# Antibody variants against a bacterial DUF1285 domain-containing protein

Target sequence: MTQPPSGPTPPSGPPPPGKRWHTREDSGIRLDARLRWWHDDEPIEHPRIIELFNSSLVLDEQGRYQLQIGQDWCFIQVEDAAYEVRTVDVTADERVSVRLSDRTAEALEPDTLAVDSEGVLTCRVKRGRAKARFSRDAQYQLGELMEQGEDGGLYLRAGQRRLAVPVSLESLGA

Starting antibody Fv, with heavy (HC) and light (LC) chains each numbered sequentially: VH: QVQLQESGPGLVKPSQTLSLTCSFSGFPYDIYFMDAGWIRQPSGKGLEWLAHIFQFNNKYYNPSLKSRLTISKDTSKNQVSLKITSVTAADTAVYFCARLKLRVRAFGSWGQGTLVTVSS VL: DIQMTQSTSSLSASVGDRVTITCRASQSISDRLNWYQQKPGKAVKLLIYWASNLQSGVPSRFSGSGSGTDYTLTISSLQQEDFATYFCQQTYSSSLTFGQGTKLEIK

Co-folded model of the target and the binder:
């Protein structure tokens, strides 16, 4: 099982065969467009490591992605979305809430809804700083909240509130 | 260019269930996001809207027929389906599927139609 | 349901004529009215949406107007290919309804 590098100063001498030294700026860790984790182009498949990485993502002040685990950290490459929307719900304060792959929840910003080149629903999260990709279940949960308003537009029903969605999303089906 | 093709049984006996499918090709997204509906036309008569289904599986039915109608999507087959239960001779018509312009609820692209005859 | 009435079931006109087809709603529909063209053996074609908006690819000789309960489709200079049946449709209510159609015969 691979662990994130902590970014230490490389030892002297050449690395072992098939290995290379890593720094905090070049960890060899990336998150691909389908939210799969890789280290030196080897897939990370252990579920507990995947869960740890998903929960350890942070954005620095410059909008760069890091893994932070205890006192250790490194930069990573994120190809597209950094989070998955796992579930959708309506909160008592009449907002649409999204639960993310890092086990946090936040209000959906409906204006950020879009569909990517693979036909998957996306939104912006973390105060607009990050992109999230919807799971299939979360897409259907969001769909249960959709209704057409009197003006013909699409709205999300959140208790008594009706939240408009982008016109670009409305036009996808026509 | 998205293509639409209706498919139906041609002939159905009274009291049976009429099943229709609309097959789509060339749509750039999962048909979960497709807006589509069904319209029928009895011979020599006008158009009657039956049902439509929006993206996100939001469904609307003609109130006079609602108890008999079911509209659905099958994303694995790229199809939108309509079922009409307990058919009578009054259900004999050409059946059209069409894509819907959601905001204006206009049927922007139509299939060529499929004739269904209800006869004993 | 909102009833849509096209009082003229059939009309004849010559190429080059200005033709007007009318549609009346049983109540005010706030310009939520669409127009369609149907030709034998061809797919139905959307012409106008929400009373006056020309659908992409439709010739500019087609136009829509009206308000409240009364709407018109106008063909400014009739062409041979305009022989068809024309339907209006209201979208004001969630129960969509069509007019019974007006057949335009070119003579």

All structures and effects on binding here are computational predictions that no experiment has tested.

## The CDR-H3 loop

Problem 1. What does HC p.Lys101Val do to the starting design?

Solution. The modelled interface deteriorates sharply, and the mutation is dropped. HC Lys101 only grazes target Ala174, yet with valine the antibody cannot be placed reliably. So faint a contact does not explain the loss; the positive charge or the loop's shape may matter.

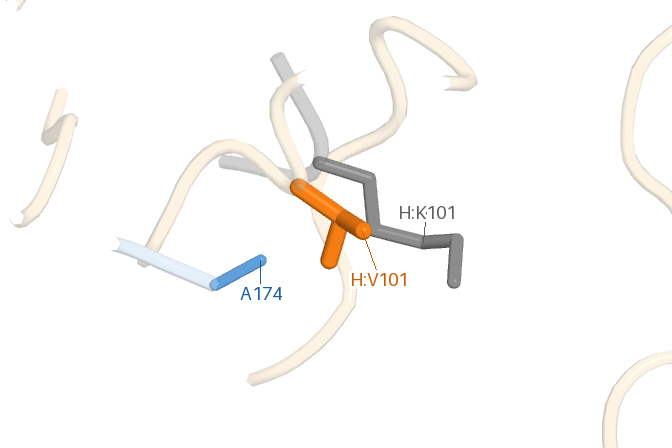
HC p.Lys101Val laid onto the earlier pose near target Ala174, with the old side chain gray, the new one orange and the target blue. In every panel, a dashed line is a polar contact in that particular model; a bond that most other predictions lack is treated as absent in the text.

## The CDR-H2 loop

Problem 2. How does HC p.Phe54Leu, from aromatic to aliphatic, fare?

Solution. It improves the modelled interface and gives the best design so far. Leucine rests against target Gln148, as phenylalanine does. Elsewhere, HC Leu102 gains contact with target Glu170, HC Asp35 loses its packing and backbone hydrogen bond with target Gly173, and HC Gln55 loses its bond to target Leu169. The smaller side chain may let the loops settle differently.

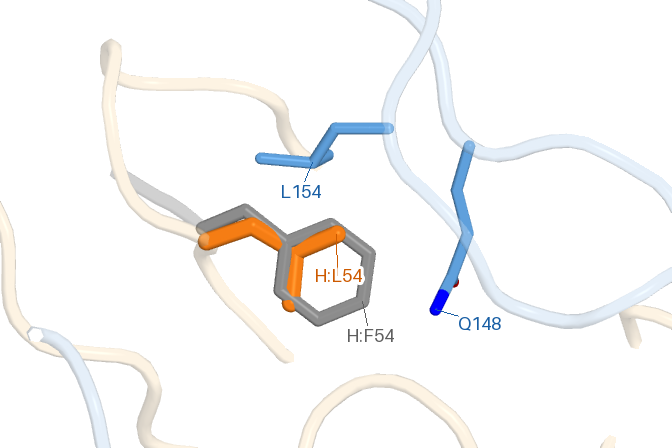
HC p.Phe54Leu with target Gln148 and Leu154.

Problem 3. What happens when HC p.Asn58Leu is added?

Solution. A large deterioration of the modelled interface follows, so asparagine stays. HC Asn58 hydrogen-bonds to the backbone of target Met146, which a leucine side chain cannot do, and the variant has no dependable docking position. That bond may matter in this particular sequence background.

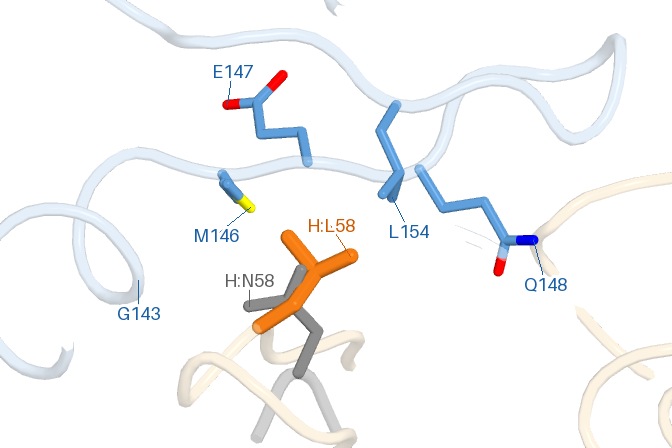
HC p.Asn58Leu with target Gly143, Met146, Glu147, Gln148 and Leu154.

Problem 4. What is the effect of the neighbouring mutation HC p.Asn57Asp?

Solution. The modelled interface deteriorates greatly, and the mutation is discarded. HC Asn57 has no consistent target partner, and the aspartate variant cannot be positioned with confidence, so contacts offer no explanation. Since the two residues are similar in shape, the added negative charge is a possible cause.

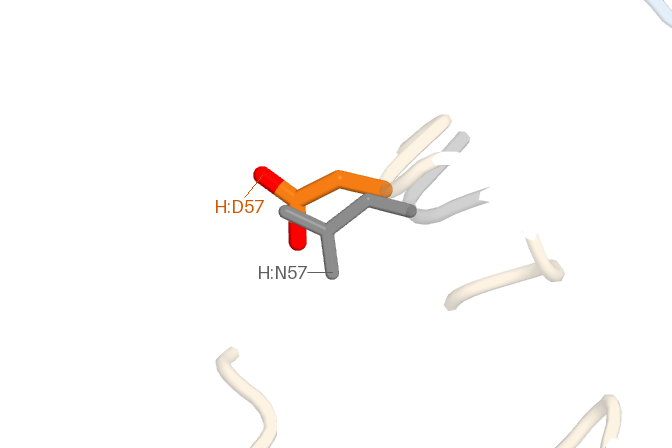
HC p.Asn57Asp laid onto the earlier pose, with no target residue close enough to draw.

Problem 5. What comes of exchanging an amide for a ring in HC p.Gln55Phe?

Solution. The modelled interface deteriorates, and glutamine is kept. HC Gln55 lies against target Leu154 and Glu170 and hydrogen-bonds to the latter's backbone. Phenylalanine touches target Met146 and Leu154 but cannot make that bond. Although CDR-H1 gains some packing, HC Phe56 loses target Leu121 and Leu169, and HC Phe33 loses its backbone bond to target Gly173. The ring probably unsettles its neighbours as well as removing a polar anchor.

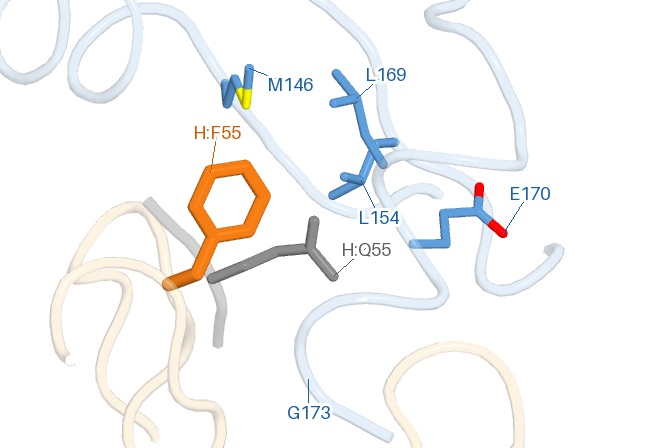
HC p.Gln55Phe with target Met146, Leu154, Leu169, Glu170 and Gly173.

## Around the target's C-terminal end

Problem 6. How does the design respond to HC p.Phe33Val in CDR-H1?

Solution. Its modelled interface deteriorates, so phenylalanine remains. HC Phe33 covers target Val115 and Leu172, and its backbone bonds to that of target Gly173. Valine keeps Leu172 and meets target Gly119, but gives up Val115 and the bond. Among other shifts, HC Phe56 loses target Leu169. Valine seems too short to span this hydrophobic patch.

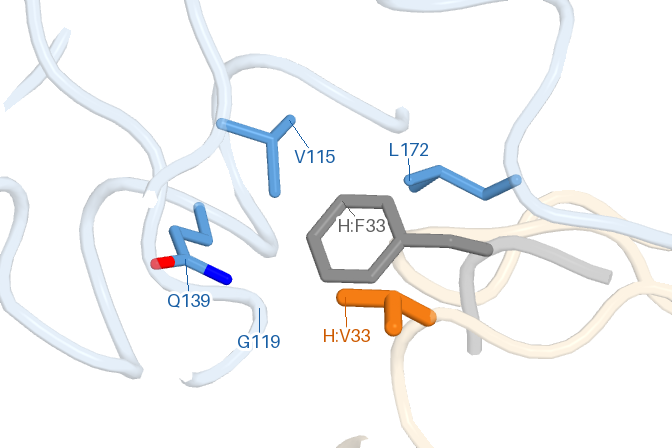
HC p.Phe33Val with target Val115, Gly119, Gln139 and Leu172.

Problem 7. What does HC p.Tyr29Val, in the same loop, do?

Solution. It makes the modelled interface deteriorate severely and is not kept. HC Tyr29 also leans on target Val115 and Leu172, whereas the valine variant yields no trustworthy complex. The broad ring probably covers these nonpolar side chains in a way that a small branched residue cannot.

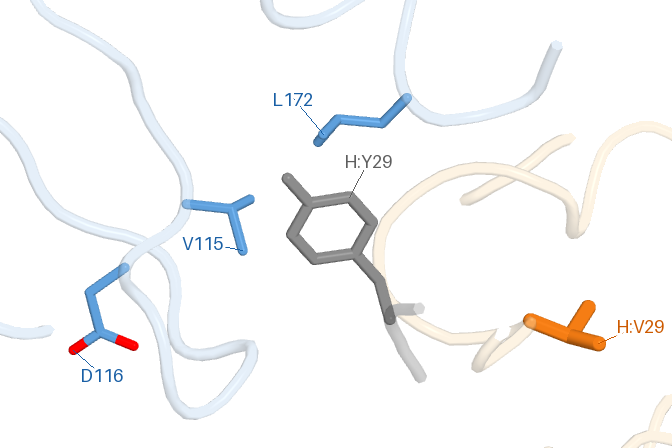
HC p.Tyr29Val laid onto the earlier pose near target Val115, Asp116 and Leu172.

Problem 8. What follows from the charge reversal HC p.Arg99Asp in CDR-H3?

Solution. The modelled interface deteriorates steeply, and arginine stays. HC Arg99 hydrogen-bonds to the backbone of target Gly173 and Ala174; with aspartate, the antibody's placement is uncertain. The C-terminal end of a helix exposes carbonyl oxygens, which likely suit a long, positive hydrogen-bond donor far better than a short acid.

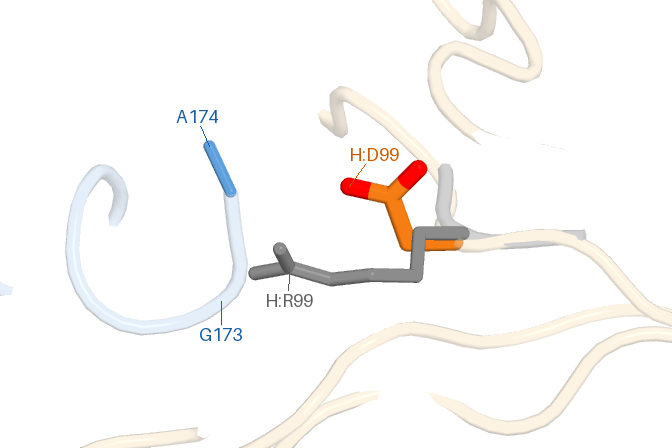
HC p.Arg99Asp laid onto the earlier pose near target Gly173 and Ala174.

Problem 9. How does a different ring, introduced by HC p.Phe33His, fare?

Solution. The modelled interface deteriorates heavily, and the mutation is set aside. Where HC Phe33 engages target Val115, Leu172 and Gly173, histidine leaves no reliable arrangement to inspect. Taken with the valine trial, this suggests that the position needs both bulk and hydrophobicity.

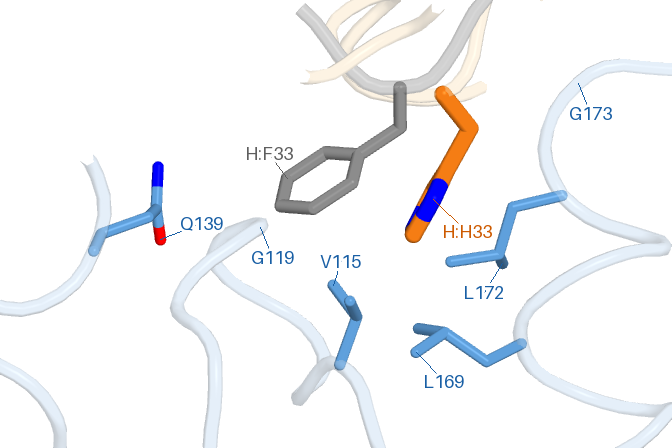
HC p.Phe33His laid onto the earlier pose near target Val115, Gly119, Gln139, Leu169, Leu172 and Gly173.

Problem 10. What results from removing a CDR-H1 charge with HC p.Asp35Asn?

Solution. The modelled interface improves, making this the best design so far. HC Asp35 only brushes target Glu170 and Gly173, and asparagine brushes just Gly173. Meanwhile, the hydrogen bond from HC Gln55 moves from the backbone of target Glu170 to that of Leu169. Direct contacts explain little, but a neutral amide may relieve repulsion from target Glu170.

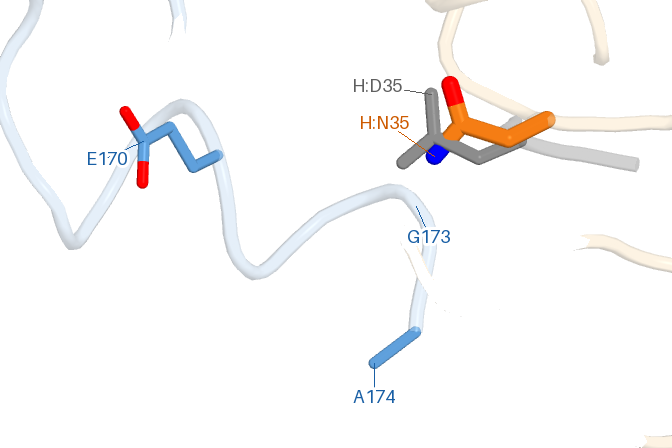
HC p.Asp35Asn with target Glu170, Gly173 and Ala174.

## Along the target's strands

Problem 11. What does shortening a CDR-H3 side chain with HC p.Leu102Val do?

Solution. The modelled interface deteriorates, so leucine is retained. Both residues hydrogen-bond to target Gln148 through their backbone, but only leucine reaches target Leu154 and Glu170. HC Leu54 also loses target Gln148 and HC Phe27 loses target Gly173, while HC Phe33 gains target Leu121. Leucine's extra length appears to be what counts.

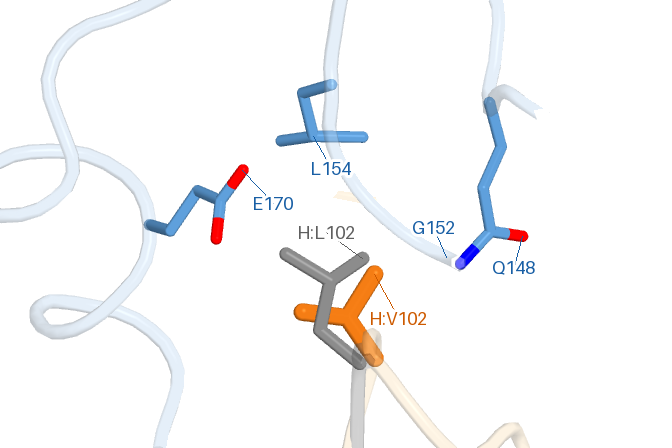
HC p.Leu102Val with target Gln148, Gly152, Leu154 and Glu170.

Problem 12. How does HC p.Asn58Leu fare when made in the best design so far?

Solution. This time the modelled interface improves, and the mutation is carried forward. HC Asn58 here touches target Met146 and bonds to its backbone. Leucine gives up the bond but lies along target Met146, Glu147 and Gln148, and the broader packing plausibly compensates. The only sequence difference from trial 3 is HC Asn35, so the predicted effect seems to depend on that background, though the contacts do not show why.

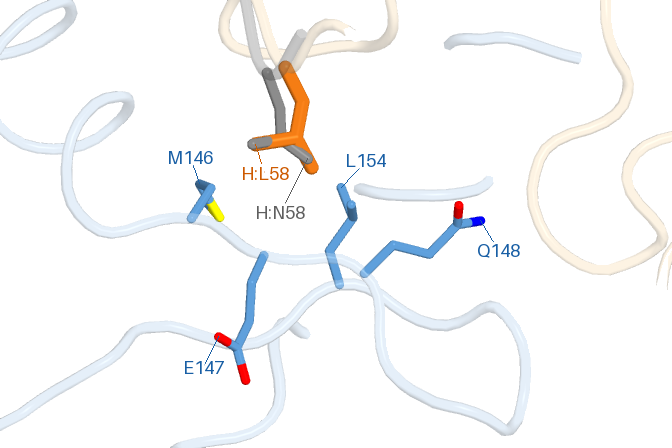
HC p.Asn58Leu with target Met146, Glu147, Gln148 and Leu154.

## CDR-H1 and the target's helices

Problem 13. What is the effect of HC p.Tyr32Ser, which keeps a hydroxyl group?

Solution. The modelled interface deteriorates drastically, and tyrosine stays. HC Tyr32 sits against target Gln139 and Tyr140 and hydrogen-bonds to the Gln139 backbone. The serine variant has no convincing placement on the target, probably because serine has neither the ring's surface nor its reach.

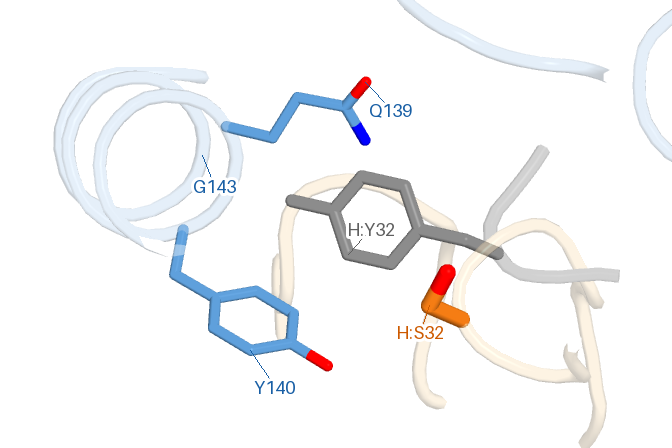
HC p.Tyr32Ser with target Gln139, Tyr140 and Gly143.

Problem 14. What happens with HC p.Asn35Thr, from one neutral polar residue to another?

Solution. The result is a large deterioration of the modelled interface, and asparagine is kept. HC Asn35 only skims target Gly173, whereas threonine presses against it and bonds to its backbone. HC Gln55 trades packing with target Glu170 for a bond to its backbone, and HC Arg103 gains one to the backbone of target Asp151. These contacts do not explain the result; threonine's branching may strain the local structure.

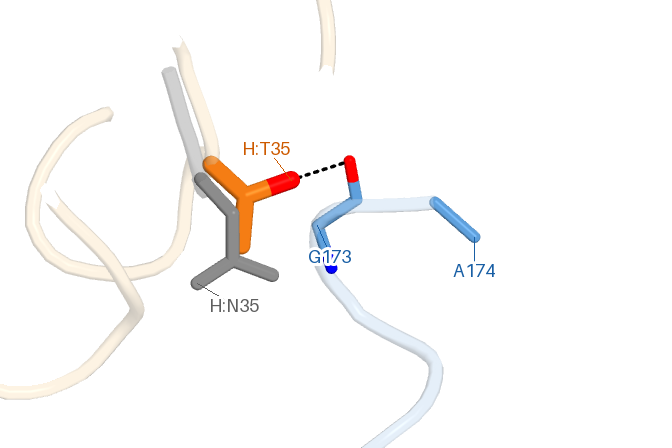
HC p.Asn35Thr with target Gly173 and Ala174.

## The whole interface

The best design overall comes from trial 12 and carries HC p.Asp35Asn, p.Phe54Leu and p.Asn58Leu, with LC unchanged. Its modelled interface improves greatly on the start and is predicted with confidence.

Final sequence: VH: QVQLQESGPGLVKPSQTLSLTCSFSGFPYDIYFMNAGWIRQPSGKGLEWLAHILQFNLKYYNPSLKSRLTISKDTSKNQVSLKITSVTAADTAVYFCARLKLRVRAFGSWGQGTLVTVSS VL: DIQMTQSTSSLSASVGDRVTITCRASQSISDRLNWYQQKPGKAVKLLIYWASNLQSGVPSRFSGSGSGTDYTLTISSLQQEDFATYFCQQTYSSSLTFGQGTKLEIK

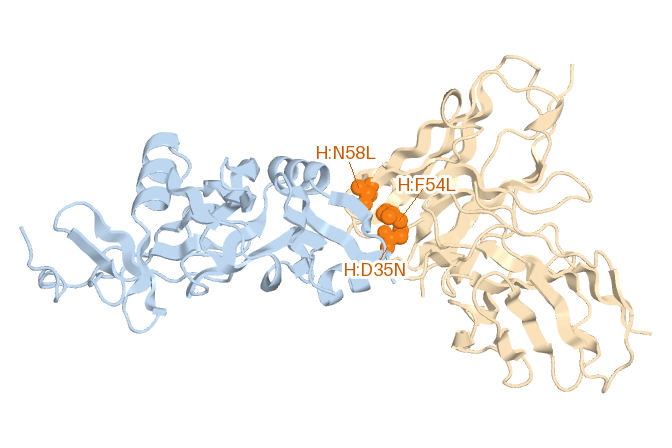
The final complex, with the target pale blue, the antibody pale orange and the side chains that differ from the start as orange spheres.

The predictions favor an interface carried by HC, with large rings on the target's nonpolar surfaces. HC Phe27, Tyr29 and Phe33 together cover target Val115, Leu121 and Leu172, while HC Tyr32 meets target Gln139 and Tyr140. HC Phe56 sits among target Leu121, Met146, Leu154 and Leu169. Near the target's strands, leucine is preferred at HC 54 and 102, and at HC 58 once HC Asn35 is present.

They also favor hydrogen bonds to the target's backbone from HC Gln55, Tyr60 and Arg99, and a positive HC Arg103 forming salt bridges with target Asp151 and Glu170. They argue against acids at HC 35, 57 and 99, small or polar replacements for the CDR-H1 rings, phenylalanine at HC 55, valine at HC 101 or 102, and threonine at HC 35 despite its added contacts.